# An antibody Fv against a Flavobacteriaceae Rieske domain protein

The surface this antibody covers is made of a short helix, the loops around it and an adjoining strand. It belongs to a Rieske domain-containing protein from Flavobacteriaceae, and it mixes amide and charged side chains with proline, phenylalanine and leucine.

Target sequence: MKKYMKNSIFLLQIFLILSCSSDDRSDNNQFLPPSSINYQINLNLPQFNPLKFPGNHLIDRTENGSIKGIIIYNIDDSQYSAFELSDPNHSPNDCSTQTVEGITSTCECDDGNSYNIVTGQQTSGEGQFGLRRYNIRRDGNTLFITN

Starting Fv: VH: EVQLVESGGGLVQPGGSLRLSCAASGFTFSDFDMNWVRQAPGKGLEWVGEIDTKKDDYTTHYAESVKGRFTISRDDSKNSLYLQMNSLKTEDTAVYYCARGPGGPPGGGGFEFYMDPWGQGTTVTVSS VL: DIVMTQTPLSLSVTPGQPASISCKSSQSLDIISDNLWLNWVLQKPGQSPQRLIYETSKRASGVPDRFSGSGSGTDFTLKISRVEAEDVGVYYCMQMYYEYTFGQGTKLEIK

In silico complex, binder last:
């Protein structure tokens, strides 16, 4: 009796910890406000031509619910990555909109922050956060980007 | 050597029809978007339309001035691009060029955004 | 349609002197990516058009380094640092962002 009660209390505490460790919110990033993305891309439109080619990227600055825009990368025509264009280690301002060269995004605030646009990992600088990731999937000639 | 050669130009009356062809060689035709561009006598260049690859379902796009009258098609087995022109007007009088658009093999660097090469052009004259 | 406006429409230049051609679009070409969509095309007398500059500032193979392209958004420029006799022809800007359009062309002649 007493032995089983101790084990039951311990297992209950473990389950409570596990249930609290999962947060579906888009981020715990103190610098970036929440973004609300429910956006579709028609790959048949000419301006989205870069996304037809694996290894290519595109910057989408339309009014899509992102903070500064979306970096979209074609991995292999079936898989894509999508990341927020605002430097995740800055509050958004005039210099924190990133520029992209090849597969590297760079903050223009003279902080040395740069990131890999395929993985979202920071490649230079001393930040706590990688790029904010958006969910992306392809269905036929449509890309769906959500968070 | 990459080449594009247009043919099928000629004299036609207003309201008539004509079909232009563009023969491609020296590259993998099926991997590239293809364009028609025209130039009226003494005037500048005007894009007519494009056709995408099989991967993109051969989707076509047209300039507003030709929508509903012109149809672009391609036959990848013959390395050939076509322009069917119907209900021709005198303002359709021009030299018609084909031009290779963006493309290339999957996973490669075929994502550059220009037109190259251009053909020599074929002349269409629409006159009473 | 995106309207491309070139100035000047005609240029007469002494050999060795610089030339500059402006191209303005009726809307930004940087909404979807930067610097991808603006081309410069040269048509020499009696010839088909040929690629000169692509992606705003990249020179096509074989184009001398005296040619340079620049710009962003709605404002683009082609510069020739020292004009040579072989540079005569008509220069067109062209956007490949949406339903491609050309500028009116700029005719370059030697004085």

Every structure and outcome here is computed by a model that predicts and assesses the interface, and none is confirmed by experiment. Numbering is sequential along each chain. Binder residues carry the prefix VH or VL, and residues without one belong to the target.

## The helix and the adjoining strand

In round 1, what does VH Phe113Leu do, given that this CDR-H3 phenylalanine rests against Asn49 and Pro50 in the target's helix?

The mutation is predicted to stabilize the complex, and the variant becomes the running best. The leucine only grazes Pro50, so its own contacts do not explain the gain. A smaller side chain may let the neighbouring residues settle more comfortably against the helix.

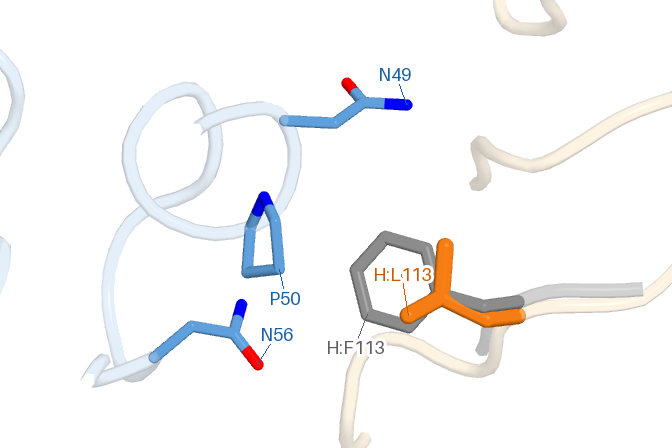
VH Phe113Leu is shown with the old side chain in gray, the new one in orange and target Asn49, Pro50 and Asn56 in blue. Throughout, dashed lines are the polar contacts of just the one model drawn; some don't hold up in repeat predictions, and the text doesn't count them.

Round 2 tries VL Ser33Phe in CDR-L1. The serine pairs backbone to backbone with Ile59 in the target's strand, and its hydroxyl also bonds to that residue's main chain. How does a phenylalanine fare here?

Predicted binding is greatly reduced, and the serine stays. The variant has no reliably modelled pose. Phenylalanine lacks the hydroxyl, and its ring probably cannot fit where the backbones approach so closely.

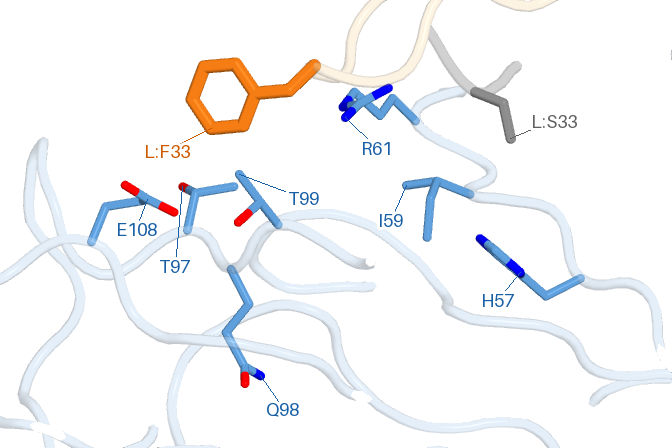
VL Ser33Phe is laid onto the earlier pose, near target His57, Ile59 and Arg61.

What follows from VH Gly103Val + VL Ile31Tyr + VL Trp37His in round 3? The glycine brushes Phe53, the isoleucine lies against Thr62 and shares a backbone hydrogen bond with Arg61, and the tryptophan covers Gln47, Pro50 and Leu58.

The set is predicted to be strongly deleterious and is dropped. The valine finds no stable contact, the tyrosine keeps only the backbone bond, and the histidine hardly reaches Gln47. VL Ile32 picks up Thr62, while VL Asp30 loses its bond to Arg61. Losing the broad tryptophan ring is a plausible cause, though the three mutations cannot be separated.

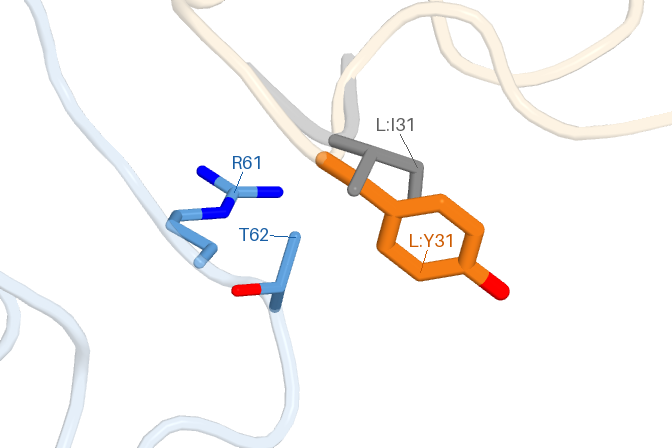
VL Ile31Tyr appears beside target Arg61 and Thr62.

Round 4 combines VL Asp30Gln + VL Ile32Asn + VL Tyr100Thr. The aspartate's backbone bonds to Arg61, the isoleucine nestles among Gln47, Phe48, Leu58 and Asp60, and the tyrosine skims Asn49. Which way does the prediction move?

Predicted affinity is far lower, so the running best stands. No dependable pose is available to inspect. The asparagine is a reasonable suspect, since burying an amide beside phenylalanine and leucine strips away water with little in return.

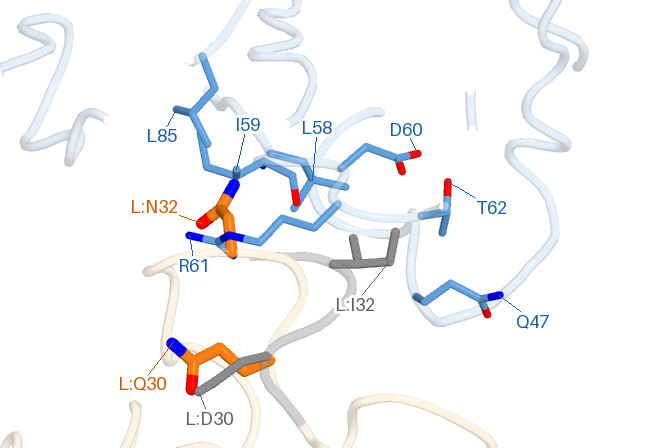
VL Ile32Asn and VL Asp30Gln are overlaid on the earlier pose, with target Gln47, Leu58, Asp60 and Arg61.

Round 5 makes VL Ile31Leu alone. What happens when the residue that touches Thr62 and pairs with the Arg61 backbone is exchanged for its isomer?

Predicted binding is essentially unchanged, and isoleucine is retained. Leucine preserves the backbone bond, but the Thr62 contact disappears, as does the salt bridge from VL Asp34 to Arg61. This suggests that the position contributes mainly through its backbone.

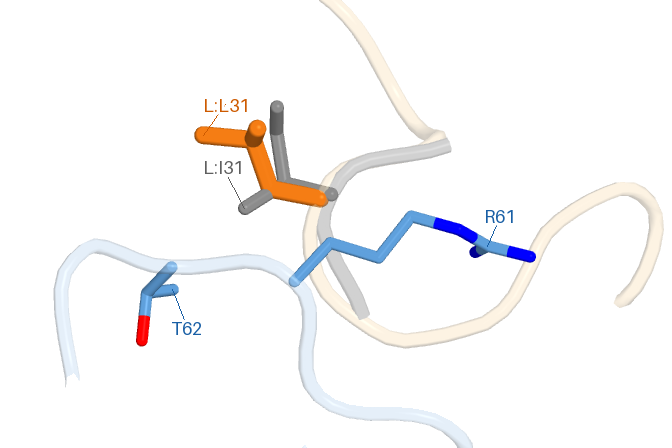
VL Ile31Leu is drawn with target Arg61 and Thr62.

## The heavy-chain loops and their light-chain neighbours

Round 6 brings VH Lys55Glu + VH Phe111Leu + VL Trp37Leu. The lysine bonds to the Lys52 backbone and forms a salt bridge with Asp77. The phenylalanine spans Asn49, Pro50, Phe53 and Asn56, bonding to the last through its backbone, and the tryptophan covers Gln47, Pro50 and Leu58. What is the combined effect?

These mutations are predicted to destabilize the complex severely, and none is kept. The binder cannot be placed with confidence. Glutamate would be expected to repel Asp77, and both leucines offer less surface than the rings they replace, so any of the three could contribute.

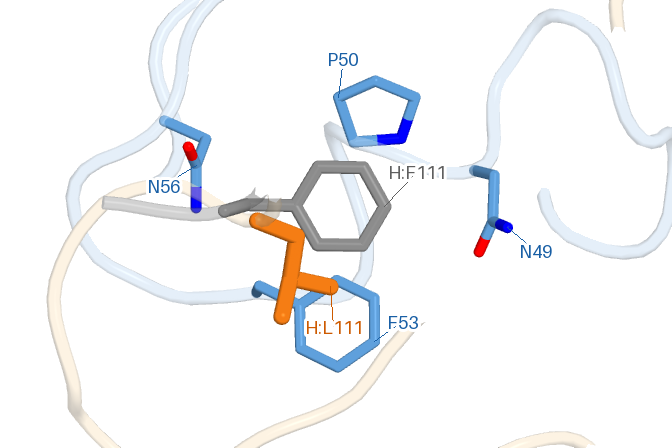
VH Phe111Leu is set onto the earlier pose, facing target Asn49, Pro50, Phe53 and Asn56.

In round 7, how does VH Gly110Tyr affect a CDR-H3 position that makes only glancing contact with Asn56?

It is predicted to be neutral, and the glycine remains. The tyrosine touches Asn56 just as lightly. There seems to be room for a ring here, but little target surface for it to use.

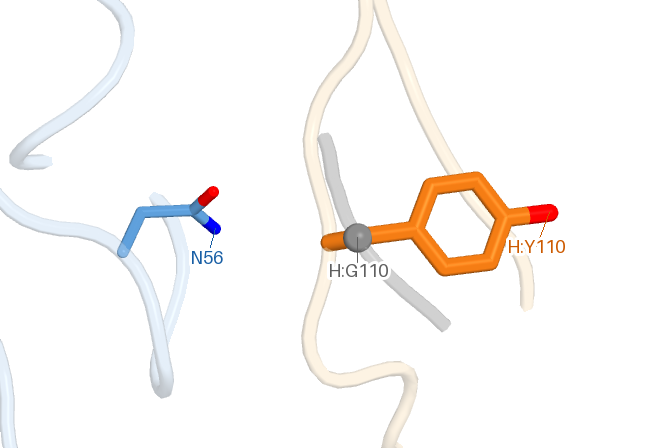
VH Gly110Tyr sits next to target Asn56.

Round 8 returns to the serine that bonds to the Ile59 main chain through both backbone and hydroxyl. What comes of VL Ser33Val, a much smaller replacement than phenylalanine?

Predicted affinity is again much lower, and the mutation is discarded. The pose is too uncertain to assign contacts. Since a modest side chain fares badly too, the missing hydroxyl is a likely common cause, although branched valine may also crowd the strand.

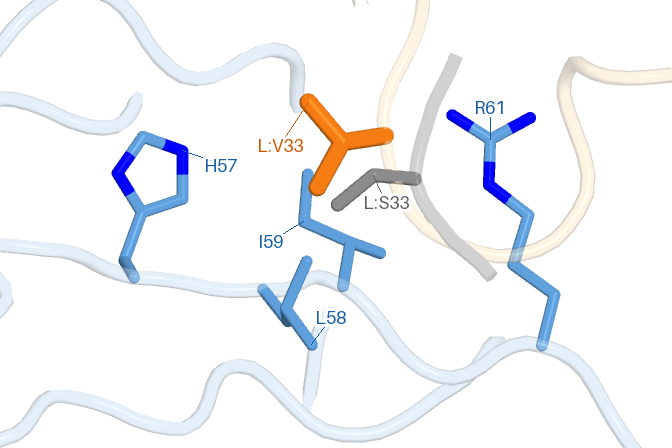
VL Ser33Val is shown among target His57, Leu58, Ile59 and Arg61.

Round 9 makes VH Asp57Leu in CDR-H2, where the aspartate hydrogen bonds to Asn141. What does a nonpolar side chain do there?

It leaves predicted binding about unchanged, and the running best keeps its aspartate. Leucine merely brushes Asn141. The lost bond is probably worth little, as is common when water can satisfy the same polar groups.

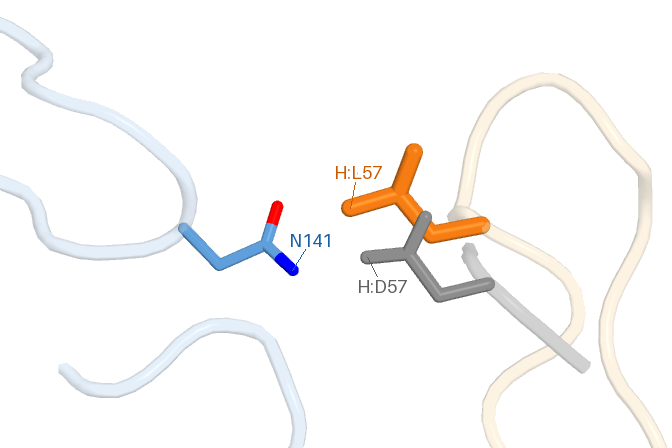
VH Asp57Leu is pictured with target Asn141.

## The surface around target Gln47 and Asn49

Round 10 joins VH Pro102Phe + VL Ile32Leu + VL Trp37Tyr. The proline scarcely meets Asn49, the isoleucine sits among Gln47, Phe48, Leu58 and Asp60, and the tryptophan lies over Gln47, Pro50 and Leu58. How does this variant compare?

The combination is predicted to be beneficial, and all three mutations enter the running best. VH Phe102 rests on Asn49 and Phe53. VL Leu32 keeps the isoleucine's partners and adds a backbone hydrogen bond to Arg61. VL Tyr37 gives up Pro50 and Leu58, but stays against Gln47 and bonds to its backbone.

Elsewhere, VH Thr59 meets Asn44 and VL Tyr100 bonds to Asn49, while VL Ile31 leaves Thr62. The added packing and hydrogen bonds plausibly outweigh the losses, but no single mutation can take the credit.

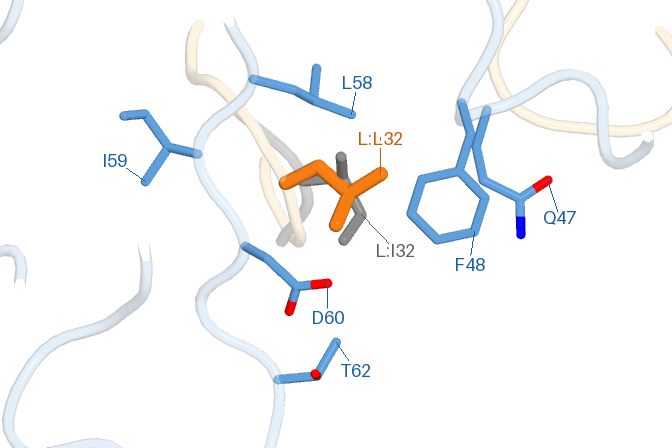
VL Ile32Leu is surrounded by target Gln47, Phe48, Leu58 and Asp60.

What results from VL Asp34Gly + VL Leu36Tyr + VL Tyr37Trp in round 11? The aspartate forms a salt bridge with Arg61, the leucine lightly touches Pro50 and Leu58, and the tyrosine both leans on and bonds to Gln47.

Predicted binding is sharply reduced, and the running best holds. VL Tyr36 lies against Pro50 and Leu58 and bonds to the His57 backbone, and the tryptophan recovers its earlier contacts. However, the glycine makes no lasting contact, VL Asp30 and VL Leu32 lose their backbone bonds to Arg61, and VH Thr59 leaves Asn44. Extra packing apparently cannot compensate for a loop that is less well anchored at Arg61.

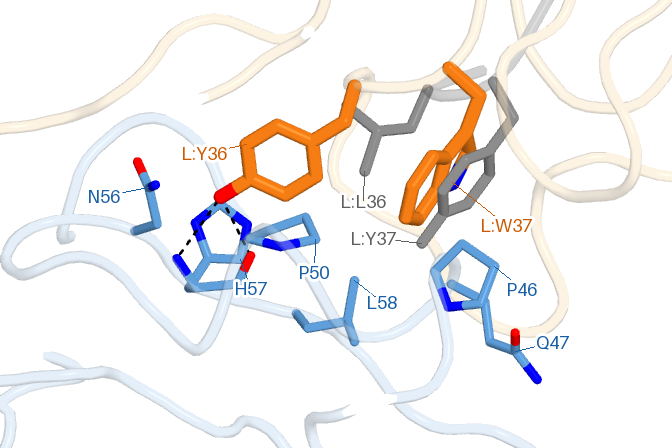
VL Tyr37Trp and VL Leu36Tyr are drawn with target Gln47, Pro50, His57 and Leu58.

Round 12 makes VH Glu50Tyr in CDR-H2, where the glutamate only just reaches Pro46 and Asn49. What is the effect of trading its charge for a phenol ring?

Predicted affinity is higher, and the tyrosine joins the running best. It hydrogen bonds to Asn49, while VL Tyr100 loses its own bond to that residue. VH His61 also releases the Asn44 backbone, and VL Tyr98 comes away from Pro46. The gain belongs to this mutation alone, and may reflect a better placed hydrogen bond or the removal of a poorly paired charge.

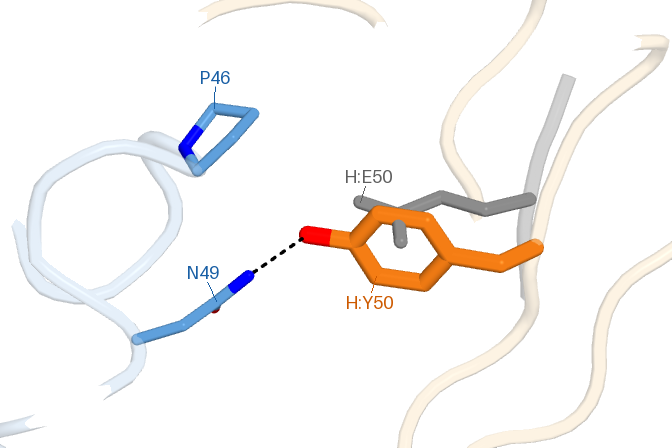
VH Glu50Tyr faces target Pro46 and Asn49.

Round 13 applies VH Tyr50Phe + VH Asp52Glu + VL Tyr97Phe. The VH tyrosine bonds to Asn49, the aspartate forms a salt bridge with target Lys52, and the VL tyrosine lies against Gln47 and pairs with its backbone. How do three conservative mutations add up?

Together they are predicted to be highly deleterious, and they are set aside. VH Glu52 and VL Phe97 preserve their predecessors' contacts, but VH Phe50 only skims Pro46 and Asn49, and VH Asp57 loses its bond to Asn141. That bond seems dispensable in round 9, so the missing hydroxyl at VH position 50 is the likelier cause, although the longer glutamate could also strain the loop.

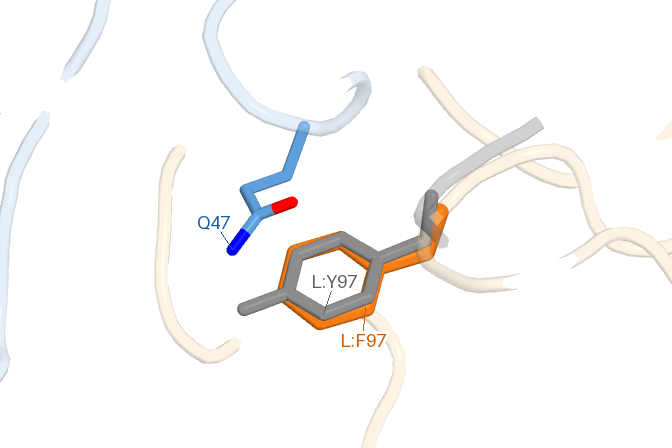
VL Tyr97Phe is shown against target Gln47.

## CDR-L1 and the heavy-chain periphery

In round 14, what do VH Asp57His + VL Asp34Gln + VL Tyr37Leu do? They replace, respectively, the hydrogen-bond partner of Asn141, the salt-bridge partner of Arg61, and the ring that covers and bonds to Gln47.

The trio is predicted to destabilize the complex markedly and is not carried forward. With no trustworthy pose, the explanation rests on chemistry. Glutamine cannot balance the arginine's charge, and leucine offers Gln47 neither a flat ring nor a hydroxyl, so both may play a part.

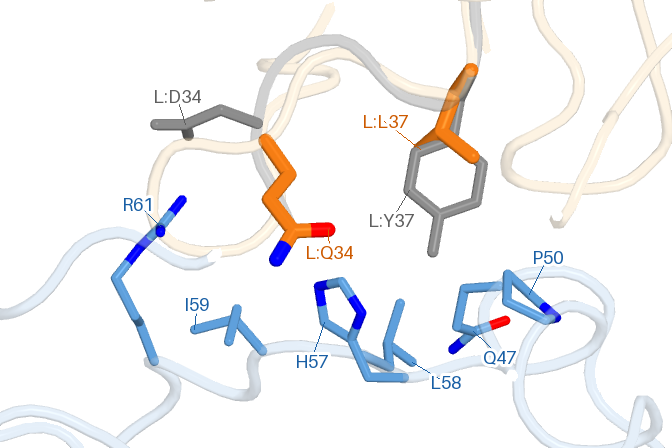
VL Asp34Gln and VL Tyr37Leu are superimposed on the earlier pose, near target Gln47, Pro50, Leu58 and Arg61.

Round 15 tests VH Gly103Phe + VH Gly104Trp + VL Leu32Met. Both glycines graze Phe53, while the leucine fits among Gln47, Phe48, Leu58 and Asp60 and bonds to Arg61 through its backbone. Where does this variant land?

Its predicted affinity is far lower, leaving the running best in place. The tryptophan settles on Phe53, which the phenylalanine hardly touches, and the methionine keeps the packing but loses the Arg61 bond. VH Tyr50 gains contact with Pro46, VH Asp56 a salt bridge to Lys52 and VH His61 a bond to Asn44, while VH Asp57 releases Asn141. These contacts do not explain so large a drop. Perhaps CDR-H3 needs backbone shapes that glycine adopts most easily.

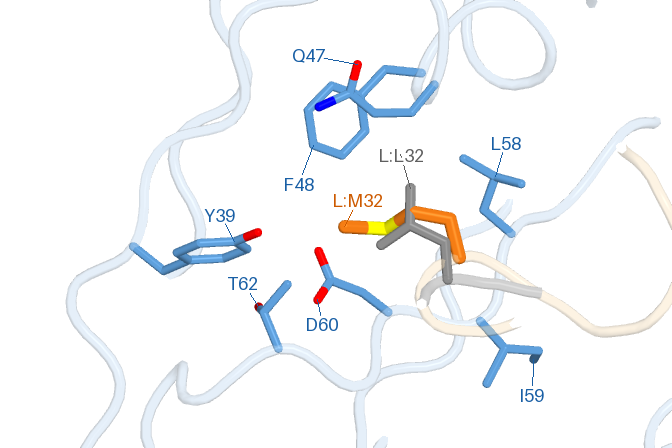
VL Leu32Met lies among target Gln47, Phe48, Leu58 and Asp60.

## The interface as a whole

The best design overall comes from round 12 and carries VH Glu50Tyr + VH Pro102Phe + VH Phe113Leu + VL Ile32Leu + VL Trp37Tyr. Its predicted binding is greatly improved over the start, and its interface is modelled with confidence.

Final Fv: VH: EVQLVESGGGLVQPGGSLRLSCAASGFTFSDFDMNWVRQAPGKGLEWVGYIDTKKDDYTTHYAESVKGRFTISRDDSKNSLYLQMNSLKTEDTAVYYCARGFGGPPGGGGFELYMDPWGQGTTVTVSS VL: DIVMTQTPLSLSVTPGQPASISCKSSQSLDILSDNLYLNWVLQKPGQSPQRLIYETSKRASGVPDRFSGSGSGTDFTLKISRVEAEDVGVYYCMQMYYEYTFGQGTKLEIK

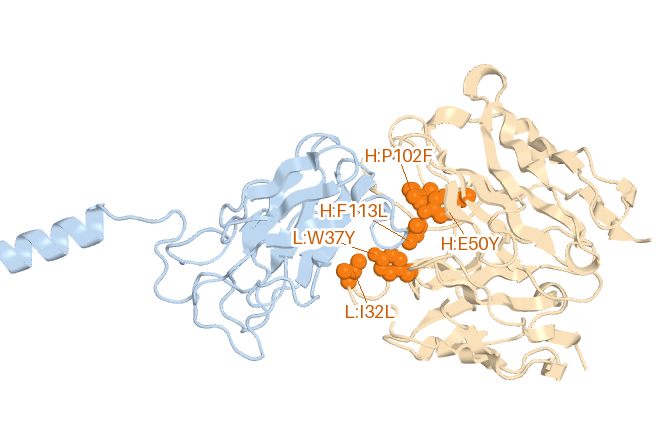
The whole final complex shows the target in pale blue, the binder in pale orange and the side chains that differ from the start as orange spheres.

Along the target's strand, the predictions favor a closely fitted CDR-L1. VL Ser33 offers a small side chain with a hydroxyl for the Ile59 backbone, and a branched aliphatic residue at VL position 32 fills the space beside Phe48 and Leu58. The loop's backbone and VL Asp34 hold Arg61.

Around the helix, they favor aromatic rings, especially those that can also hydrogen bond: VH Tyr50 for Asn49 and VL Tyr37 for Gln47, supported by VH Phe102, VH Phe111 and VL Tyr97. VH position 113 does better with leucine than with phenylalanine. The best design also keeps complementary charges, with VH Asp52 facing target Lys52 and VH Lys55 facing target Asp77.

The preferences at VL position 33 and VH positions 50 and 113 rest on single mutations, while the others are inferred from combinations and contacts. VL position 31 and VH positions 57 and 110 each accept a replacement with no predicted gain. The predictions argue against nonpolar replacements for VL Ser33 and, less certainly, against a polar residue at VL position 32, a smaller side chain at VL position 37, loosening the hold on Arg61, and adding bulk at VH Gly103 and VH Gly104.